The binder, an antibody Fv, covered a surface of an actinomycete ester cyclase formed by several strands, their neighbouring loops and parts of helices. All structures and binding effects described here, however plausible, were computed rather than measured.

Target sequence: MTMDSPQKAAIAQAWARAWDDGDVDALDDLLAPGFTRRTQGSKTSLSADELKKEIRATREAFPDLVTTIDEIVLDGDRVAIFWTSTGTHQAELLGIPATRRKVVTYGSNLCTLSDGKLTDERVTWDPRHLLTALGISTVRHD

Starting Fv: VH: DVQLQESGPSLVKPSQTLSLTCSVTGDSKNILGWSWIRKFPGNRLEYMGYVLTTGSPEYNPSLKSRISITRDTSKNQYYLDLNSVTTEDTATYYCANIKLSYWGQGTLVTVSA VL: DIVLTQSPATLSVTPGNSVSLSCRASQSEILFVHWYQQKSHESPRLLIKATSQLQSGIPSRFSGSGSGTDFTLSINSVETEDFGMYFCQQNENGVYTFGGGTKLEIK

The predicted pose of the binder on its target:
């Protein structure tokens, strides 16, 4: 993990408070007004408030959630965040009852900075990888 | 801003059930599960298990036949019952959140005839 | 179960010197460990989460590193308040285990 700048450290700290501790309002120090988040392959985007709701729902499904920021790359006004997430599936998620299976998920976020805050975030993450770890086949194949 | 306090007997006789309570105060709305851990003489730590706020427990396999961890959310209290204790269960018992970032002060329980 | 082996069991150091404490996983690789400090008559205190994430309020002289089966807690310029027990911990398979601990004591 490379936290060799104050800005990288601030991103990592707010991220950990929100995702690992459930203090989603820590994101207020990180996200610009009008922030949007879009997952690759999705036609919809989330506002900051919708992201906070998504974090809470994720933590309820994985009460032992731990996120690791593997690397943050800064290049001008662009930020790339590479992460690993682990947890045990312990509550209903997307209609699927708790499976008690351990899940490890990898992903990356490409973000834009303005005045020290993130204005947008594009997330690359494959939900099929999560479903496979939970023991679920693709619907098309079945 | 979360505080945890263990309570219960400090002396338990062999073959009895050890029962402890963890009382939680402060803002615990973001904490989704609670653990029990013990430290033996000689400084060895053993994770005993947890209970989620939903009531679902998970136990250390070595204790599975004699342990029960339960909760009362209306009192914000969490309970450890350890059955059929022996002198080898003498330890300091801690409660903590599931991610082990908040800990109680610990309570020494001695198992002795 | 994954066994965490900490070495050395006891580490004597003169304040001002730097030390490294080892935590080694017994079987397959694990993603990370957590590090705890326990001083005499106190509860354990989380120092470092997920191998290298220094917790709020913990001095910057503490750091963590490692991957796979080998993890290290480093203390630069040990202070007298740092003496005590240090434990690593993992929960890879939902079963939480602690290492046997390293006692850091004054030389």
């Amino acid at each position: 993990m490379t936290m060799d700048s104050p800005q990288k450290a601030a991103i990592a700290q707010a991220w950990a408070r929100a995702w690992d501790d459930g203090d989603v309002d820590a994101l207020d120090d990180l996200l610009a007004p009008g922030f949007t988040r879009r997952t690759q392959g999705s036609k919809t985007s989330l506002s900051a408030d919708e992201l906070k709701k998504e974090i809470r729902a994720t933590r309820e499904a994985f009460p032992d959630l731990v996120t690791t920021i593997d690397e943050i790359v800064l290049d001008g006004d662009r930020v790339a965040i590479f992460w690993t997430s682990t947890g045990t599936h312990q509550a209903e998620l997307l209609g699927i009852p708790a499976t008690r299976r351990k899940v490890v998920t990898y992903g990356s976020n490409l973000c834009t900075l303005s005045d020290g805050k993130l204005t947008d975030e594009r997330v690359t993450w494959d939900p099929r990888h999560l479903l496979t770890a939970l023991g679920i086949s693709t619907v098309r194949h079945d | 801003d979360v505080q945890l306090q263990e309570s219960g007997p400090s002396l338990v006789k062999p073959s009895q059930t050890l029962s402890l309570t963890c009382s939680v105060t402060g803002d615990s709305k973001n904490i989704l599960g609670w653990s029990w851990i013990r430290k033996f003489p000689g400084n060895r730590l053993e994770y005993m298990g947890y209970v989620l706020t939903t009531g679902s427990p998970e136990y250390n396999p070595s204790l599975k036949s004699r342990i029960s961890i339960t909760r009362d959310t209306s009192k914000n209290q969490y309970y450890l019952d350890l059955n059929s204790v022996t002198t080898e269960d003498t330890a300091t018992y801690y409660c903590a959140n599931i991610k082990l970032s908040y800990w109680g002060q610990g309570t020494l329980v001695t198992v002795s005839a | 179960d994954i066994v965490l082996t900490q070495s050395p069991a006891t580490l004597s150091v003169t304040p001002g010197n730097s030390v490294s404490l080892s935590c080694r996983a017994s079987q397959s690789e694990i993603l990370f460990v957590h590090w705890y400090q326990q001083k005499s008559h106190e509860s354990p205190r989380l120092l470092i989460k997920a191998t290298s994430q220094l917790q709020s309020g913990i001095p910057s002289r503490f750091s963590g590193s490692g991957s796979g089966t080998d993890f290290t807690l480093s203390i630069n310029s040990v202070e007298t308040e740092d003496f005590g027990m240090y434990f690593c911990q993992q929960n890879e398979n939902g079963v939480y285990t602690f290492g046997g601990g390293t006692k850091l004591e004054i030389k």

Residues were numbered sequentially along each chain. Each mutant was made from, and compared with, the best design so far, termed the incumbent.

Methionine in place of light-chain Glu92, with glycine in place of light-chain Asn93, was predicted to stabilize the complex and both were kept. The original CDR-L3 residues had only grazed target Lys102. Methionine packed against target Thr86, glycine made no lasting contact, and light-chain Tyr96 gained a hydrogen bond to target Asp64. A nonpolar side chain may have suited the threonine's methyl group better than a carboxylate did.

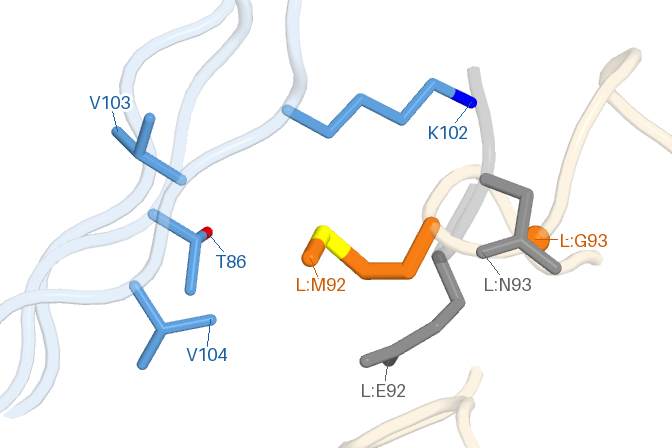
Light-chain Met92 and Gly93 are shown with target Thr86, Lys102 and Val104 (old side chains gray, new orange, target blue). Dashes in these pictures mark polar contacts in a single prediction; some don't hold up in repeat predictions, and the text doesn't count them.

The mutant with arginine in place of heavy-chain Leu52 and serine in place of light-chain Gly94 looked like a large step backward in predicted binding. Leucine had rested on target Pro63 and Gln90, and glycine had brushed target Lys102. No reliable pose emerged, so contacts could not explain the loss.

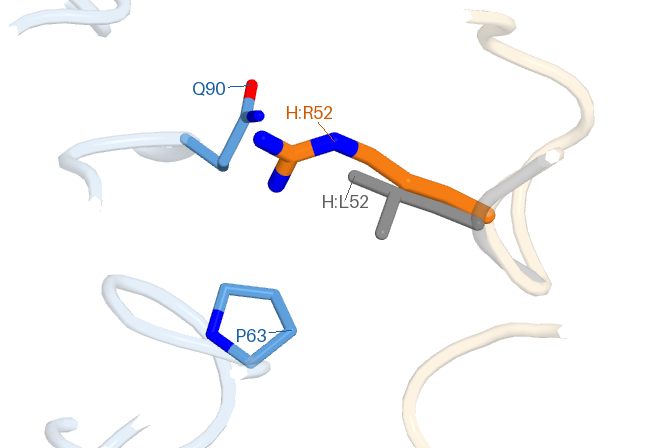
Heavy-chain Arg52, laid onto the earlier pose, is shown with target Pro63 and Gln90.

With aspartate in place of heavy-chain Glu58 and valine in place of light-chain Glu29, the Fv was predicted to bind more tightly and became the incumbent. The shorter CDR-H2 acid retained the salt bridge to target Arg100. Light-chain position 29 made no steady contact either way, but its CDR-L1 neighbours shifted: Ile30 took over target Val104 from Leu31, which moved to target Thr68, and Phe32 reached target Thr84. This repacking may have helped, although light-chain Met92 left target Thr86.

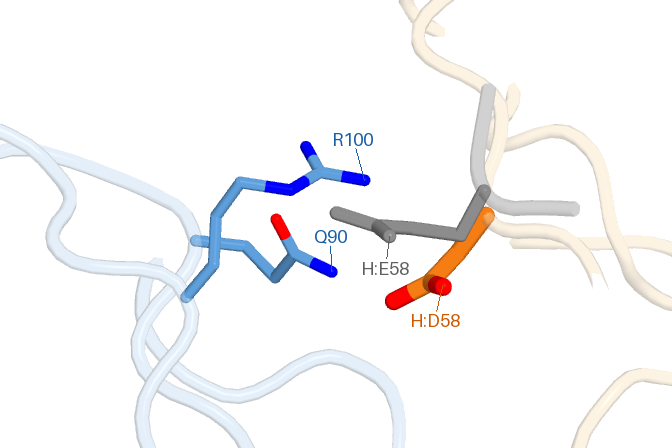
Heavy-chain Asp58 is shown with target Gln90 and Arg100.

Asparagine in place of heavy-chain Leu52, with serine in place of heavy-chain Asp58, gave predicted binding about equal to the incumbent's and was not adopted. Packing on target Pro63 and Gln90 faded and the Arg100 salt bridge disappeared, while light-chain Tyr96 gained packing on target Asp64. The bridge thus appeared dispensable.

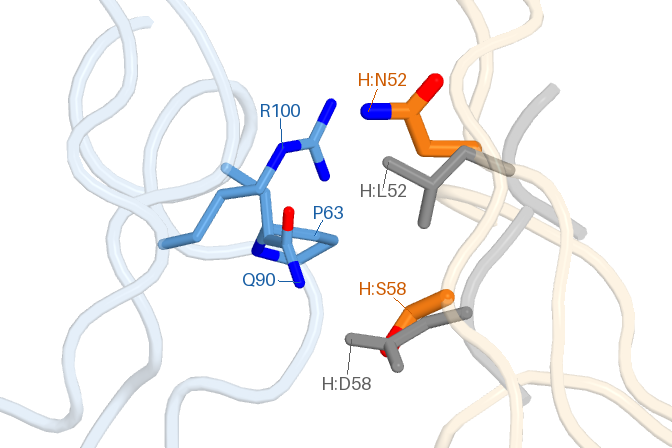
Heavy-chain Asn52 and Ser58 are shown with target Pro63, Gln90 and Arg100.

Lysine in place of light-chain Leu31, with glutamate in place of light-chain Tyr96, left computed stability essentially unchanged, and the incumbent stayed. Leucine's packing on target Thr68 gave way to glancing contact with Thr68 and Asp70, and tyrosine's hydrogen bond to target Asp64 was lost. Neither original contact seemed essential.

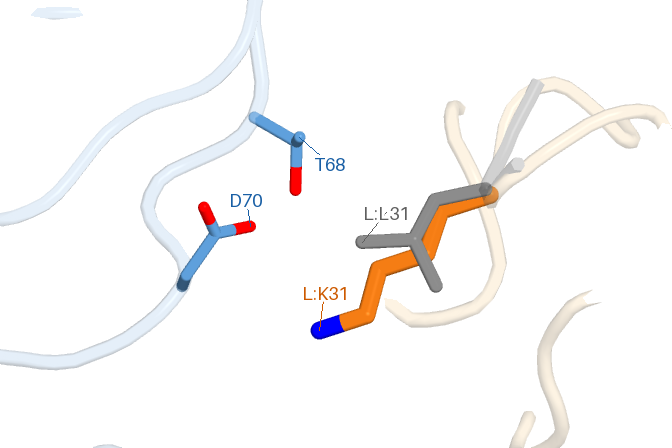
Light-chain Lys31 is shown with target Thr68 and Asp70.

The mutant with asparagine in place of heavy-chain Asp58 and isoleucine in place of light-chain Tyr96 looked neutral in the predictions and was set aside. Asparagine only skimmed target Gln90, and isoleucine found no steady partner. The bonds to target Arg100 and Asp64 were given up cheaply, perhaps because water competes for such polar groups.

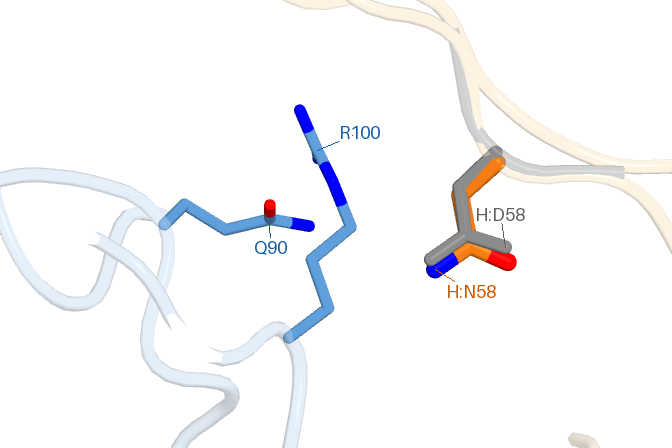
Heavy-chain Asn58 is shown with target Gln90 and Arg100.

With glycine in place of heavy-chain Tyr50 and methionine in place of light-chain Phe32, the Fv was predicted to bind more loosely. The phenyl ring had spanned target Val66, Thr68, Thr84, Ser85 and Thr86, whereas methionine reached only Val66 and Thr86. Glycine forfeited tyrosine's hydrogen bond to target Gln90, and heavy-chain Ile98 lost target Pro63. Either poorer coverage of the strands or the space left by tyrosine could have been responsible.

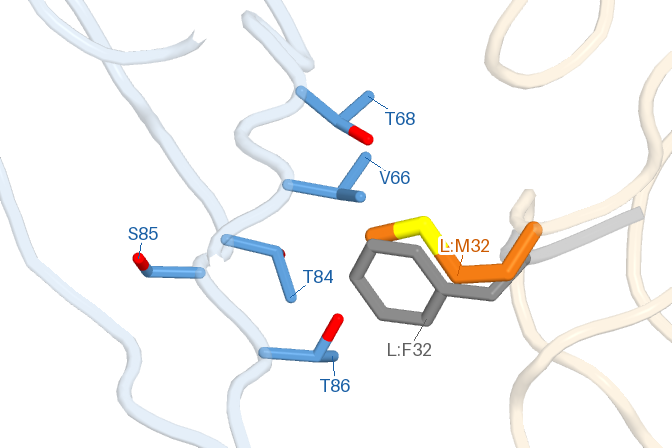
Light-chain Met32 is shown with target Val66, Thr68 and Thr84 to Thr86.

Glutamate in place of both heavy-chain Asp58 and light-chain Met92 produced looser predicted binding than the incumbent's. The salt bridge to target Arg100 survived. Light-chain Glu92 lay against target Thr86, whereas methionine had covered Val104, and CDR-L1 slipped back toward its earlier contacts. Placing a charge on this uncharged patch may have been costly.

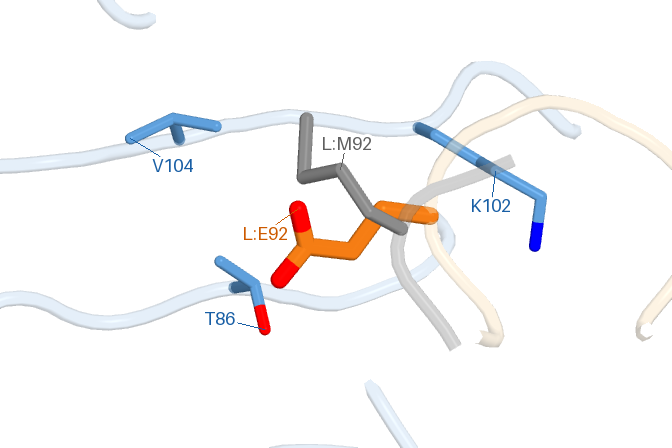
Light-chain Glu92 is shown with target Thr86, Lys102 and Val104.

Methionine in place of heavy-chain Lys99, with histidine in place of light-chain Lys49, greatly destabilized the modelled complex. In CDR-H3, methionine packed against target Asp64 and Val66 but could not reproduce lysine's hydrogen bonds to the backbone of target Asp20 and Leu65. In the framework, histidine reduced a salt bridge with Asp20 to a hydrogen bond. Contacts with target Arg59 and Val104 were also lost elsewhere. The region around Asp20 apparently favored positively charged donors.

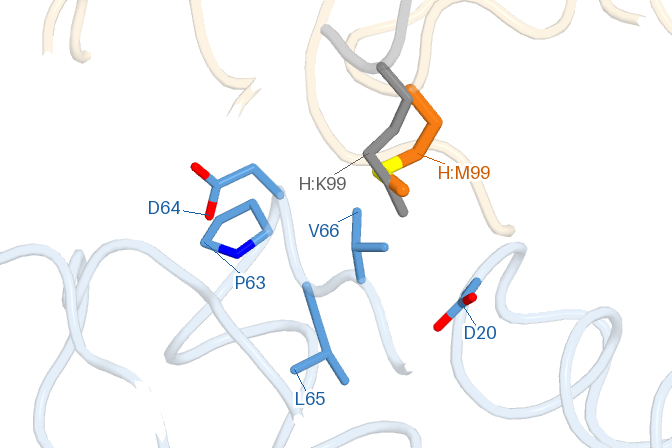
Heavy-chain Met99 is shown with target Asp20 and Pro63 to Val66.

The mutant with aspartate in place of heavy-chain Ile98 and leucine in place of light-chain Ile30 looked like a major setback in predicted binding. Leucine preserved the contact with target Val104, but aspartate scarcely reached target Pro63, where isoleucine had covered both Pro63 and Asp64. Lost packing and repulsion between the acids offered the likelier explanation.

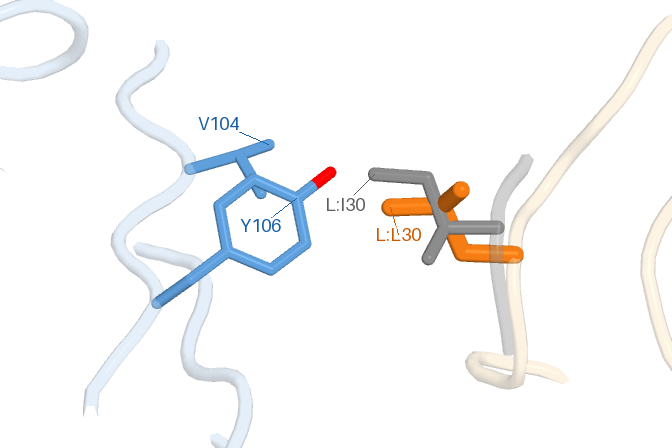
Light-chain Leu30 is shown with target Val104 and Tyr106.

With isoleucine in place of heavy-chain Tyr50 and lysine in place of light-chain Leu31, the Fv was predicted to bind more tightly, and both were carried forward. Isoleucine only grazed target Gln90, which now hydrogen-bonded to heavy-chain Asp58 instead of the tyrosine. Lysine traded packing on target Thr68 for faint contact with Met1, Thr68 and Asp70, and light-chain Met92 regained target Thr86. The benefit was therefore plausibly indirect.

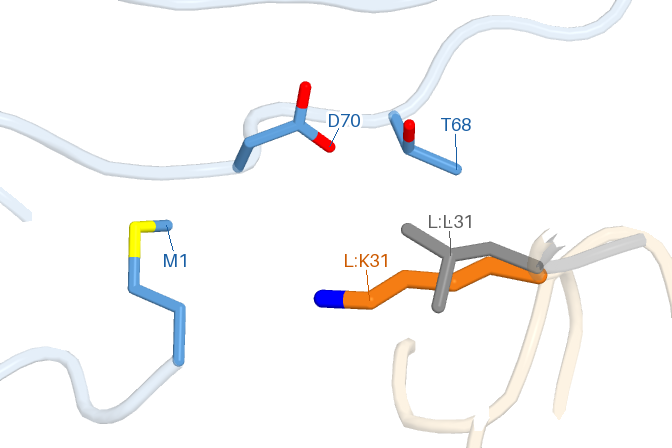
Light-chain Lys31 is shown with target Met1, Thr68 and Asp70.

Phenylalanine in place of heavy-chain Leu52, with threonine in place of heavy-chain Ser56, produced weaker computed binding than the new incumbent's. The ring, like leucine, met target Pro63 and Gln90, but threonine lacked serine's hydrogen bond to target Arg100. Heavy-chain Lys99 gained target Val66, while light-chain Tyr96 lost its bond to target Asp64. Added bulk in CDR-H2 may have disturbed the fit.

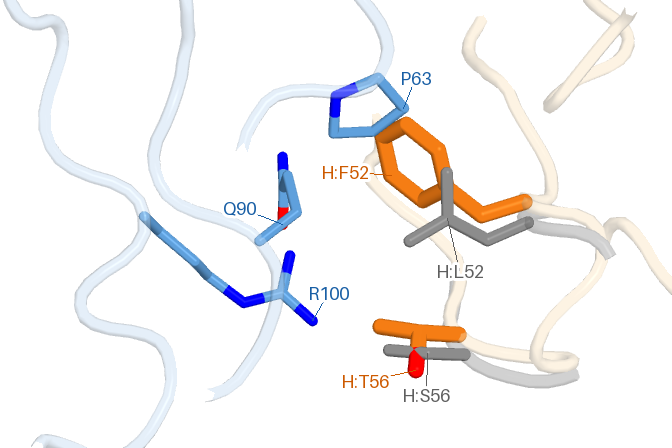
Heavy-chain Phe52 and Thr56 are shown with target Pro63, Gln90 and Arg100.

Phenylalanine in place of heavy-chain Asn30, with tryptophan in place of light-chain Phe32, was predicted to destabilize the complex. Both retained their predecessors' contacts, and the new phenylalanine added target Asp23. Elsewhere, contacts with target Thr68 grew, but hydrogen bonds to target Arg100 and Thr67 and packing on Gln90 were lost, suggesting that the larger rings shifted the interface.

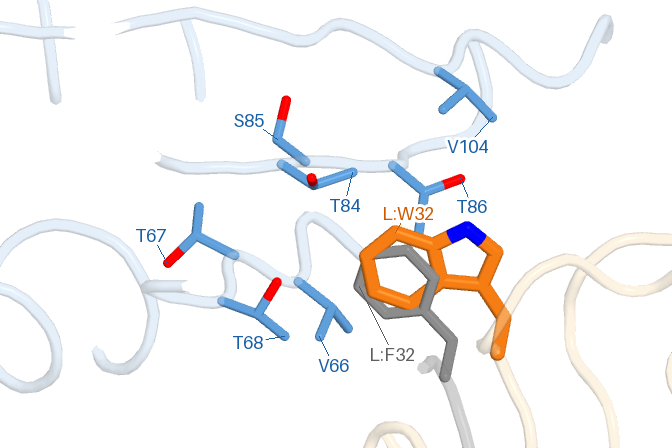
Light-chain Trp32 is shown with target Val66 to Thr68, Thr84 to Thr86 and Val104.

The mutant with proline in place of heavy-chain Asn30 and glutamine in place of heavy-chain Leu52 looked far poorer in predicted binding. Proline kept the backbone hydrogen bond to target Arg59 but lost Gly22. Glutamine bonded to the backbone of target Gln90 but left Pro63. Lost packing or proline's constraint on CDR-H1 may have outweighed the new bond.

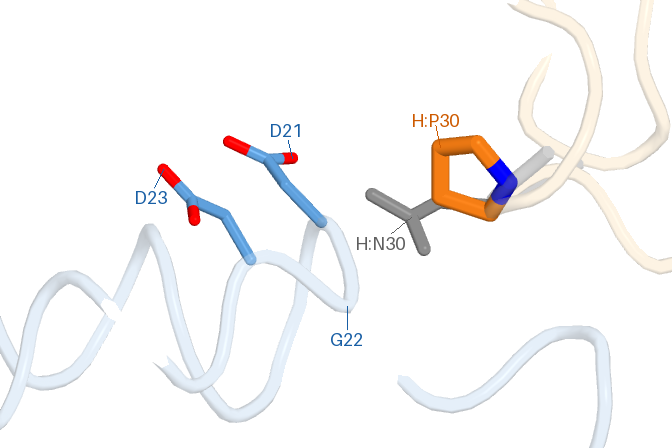
Heavy-chain Pro30 is shown with target Asp21, Gly22 and Asp23.

The best design carried heavy-chain Ile50 and Asp58 with light-chain Val29, Lys31, Met92 and Gly93. It was predicted to bind far better than the starting Fv, through a confidently modelled interface.

Final Fv: VH: DVQLQESGPSLVKPSQTLSLTCSVTGDSKNILGWSWIRKFPGNRLEYMGIVLTTGSPDYNPSLKSRISITRDTSKNQYYLDLNSVTTEDTATYYCANIKLSYWGQGTLVTVSA VL: DIVLTQSPATLSVTPGNSVSLSCRASQSVIKFVHWYQQKSHESPRLLIKATSQLQSGIPSRFSGSGSGTDFTLSINSVETEDFGMYFCQQNMGGVYTFGGGTKLEIK

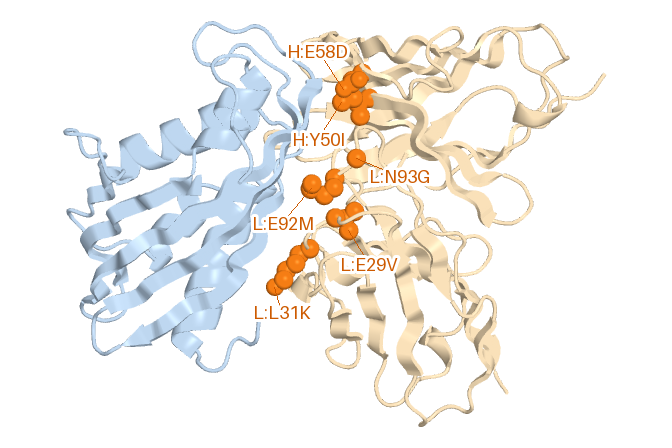
The final complex is shown with the target pale blue, the binder pale orange and the replaced side chains as orange spheres.

Because replacements came in pairs, individual preferences remained inferences. The predictions favored lysines at heavy-chain 99 and light-chain 49 facing target Asp20, and nonpolar heavy-chain Ile98 on target Pro63. Across the target's valine- and threonine-rich strands, they favored light-chain Phe32 over methionine or tryptophan, and Met92 over glutamate. Near target Gln90 and Arg100, the preferred heavy chain had aliphatic Ile50, a residue no larger than leucine at 52, and short polar residues at 56 and 58, while light-chain positions 31 and 96 were tolerant. The predictions disfavored designs that removed both lysines, put acids at heavy-chain 98 or light-chain 92, or put phenylalanine or proline in place of heavy-chain Asn30.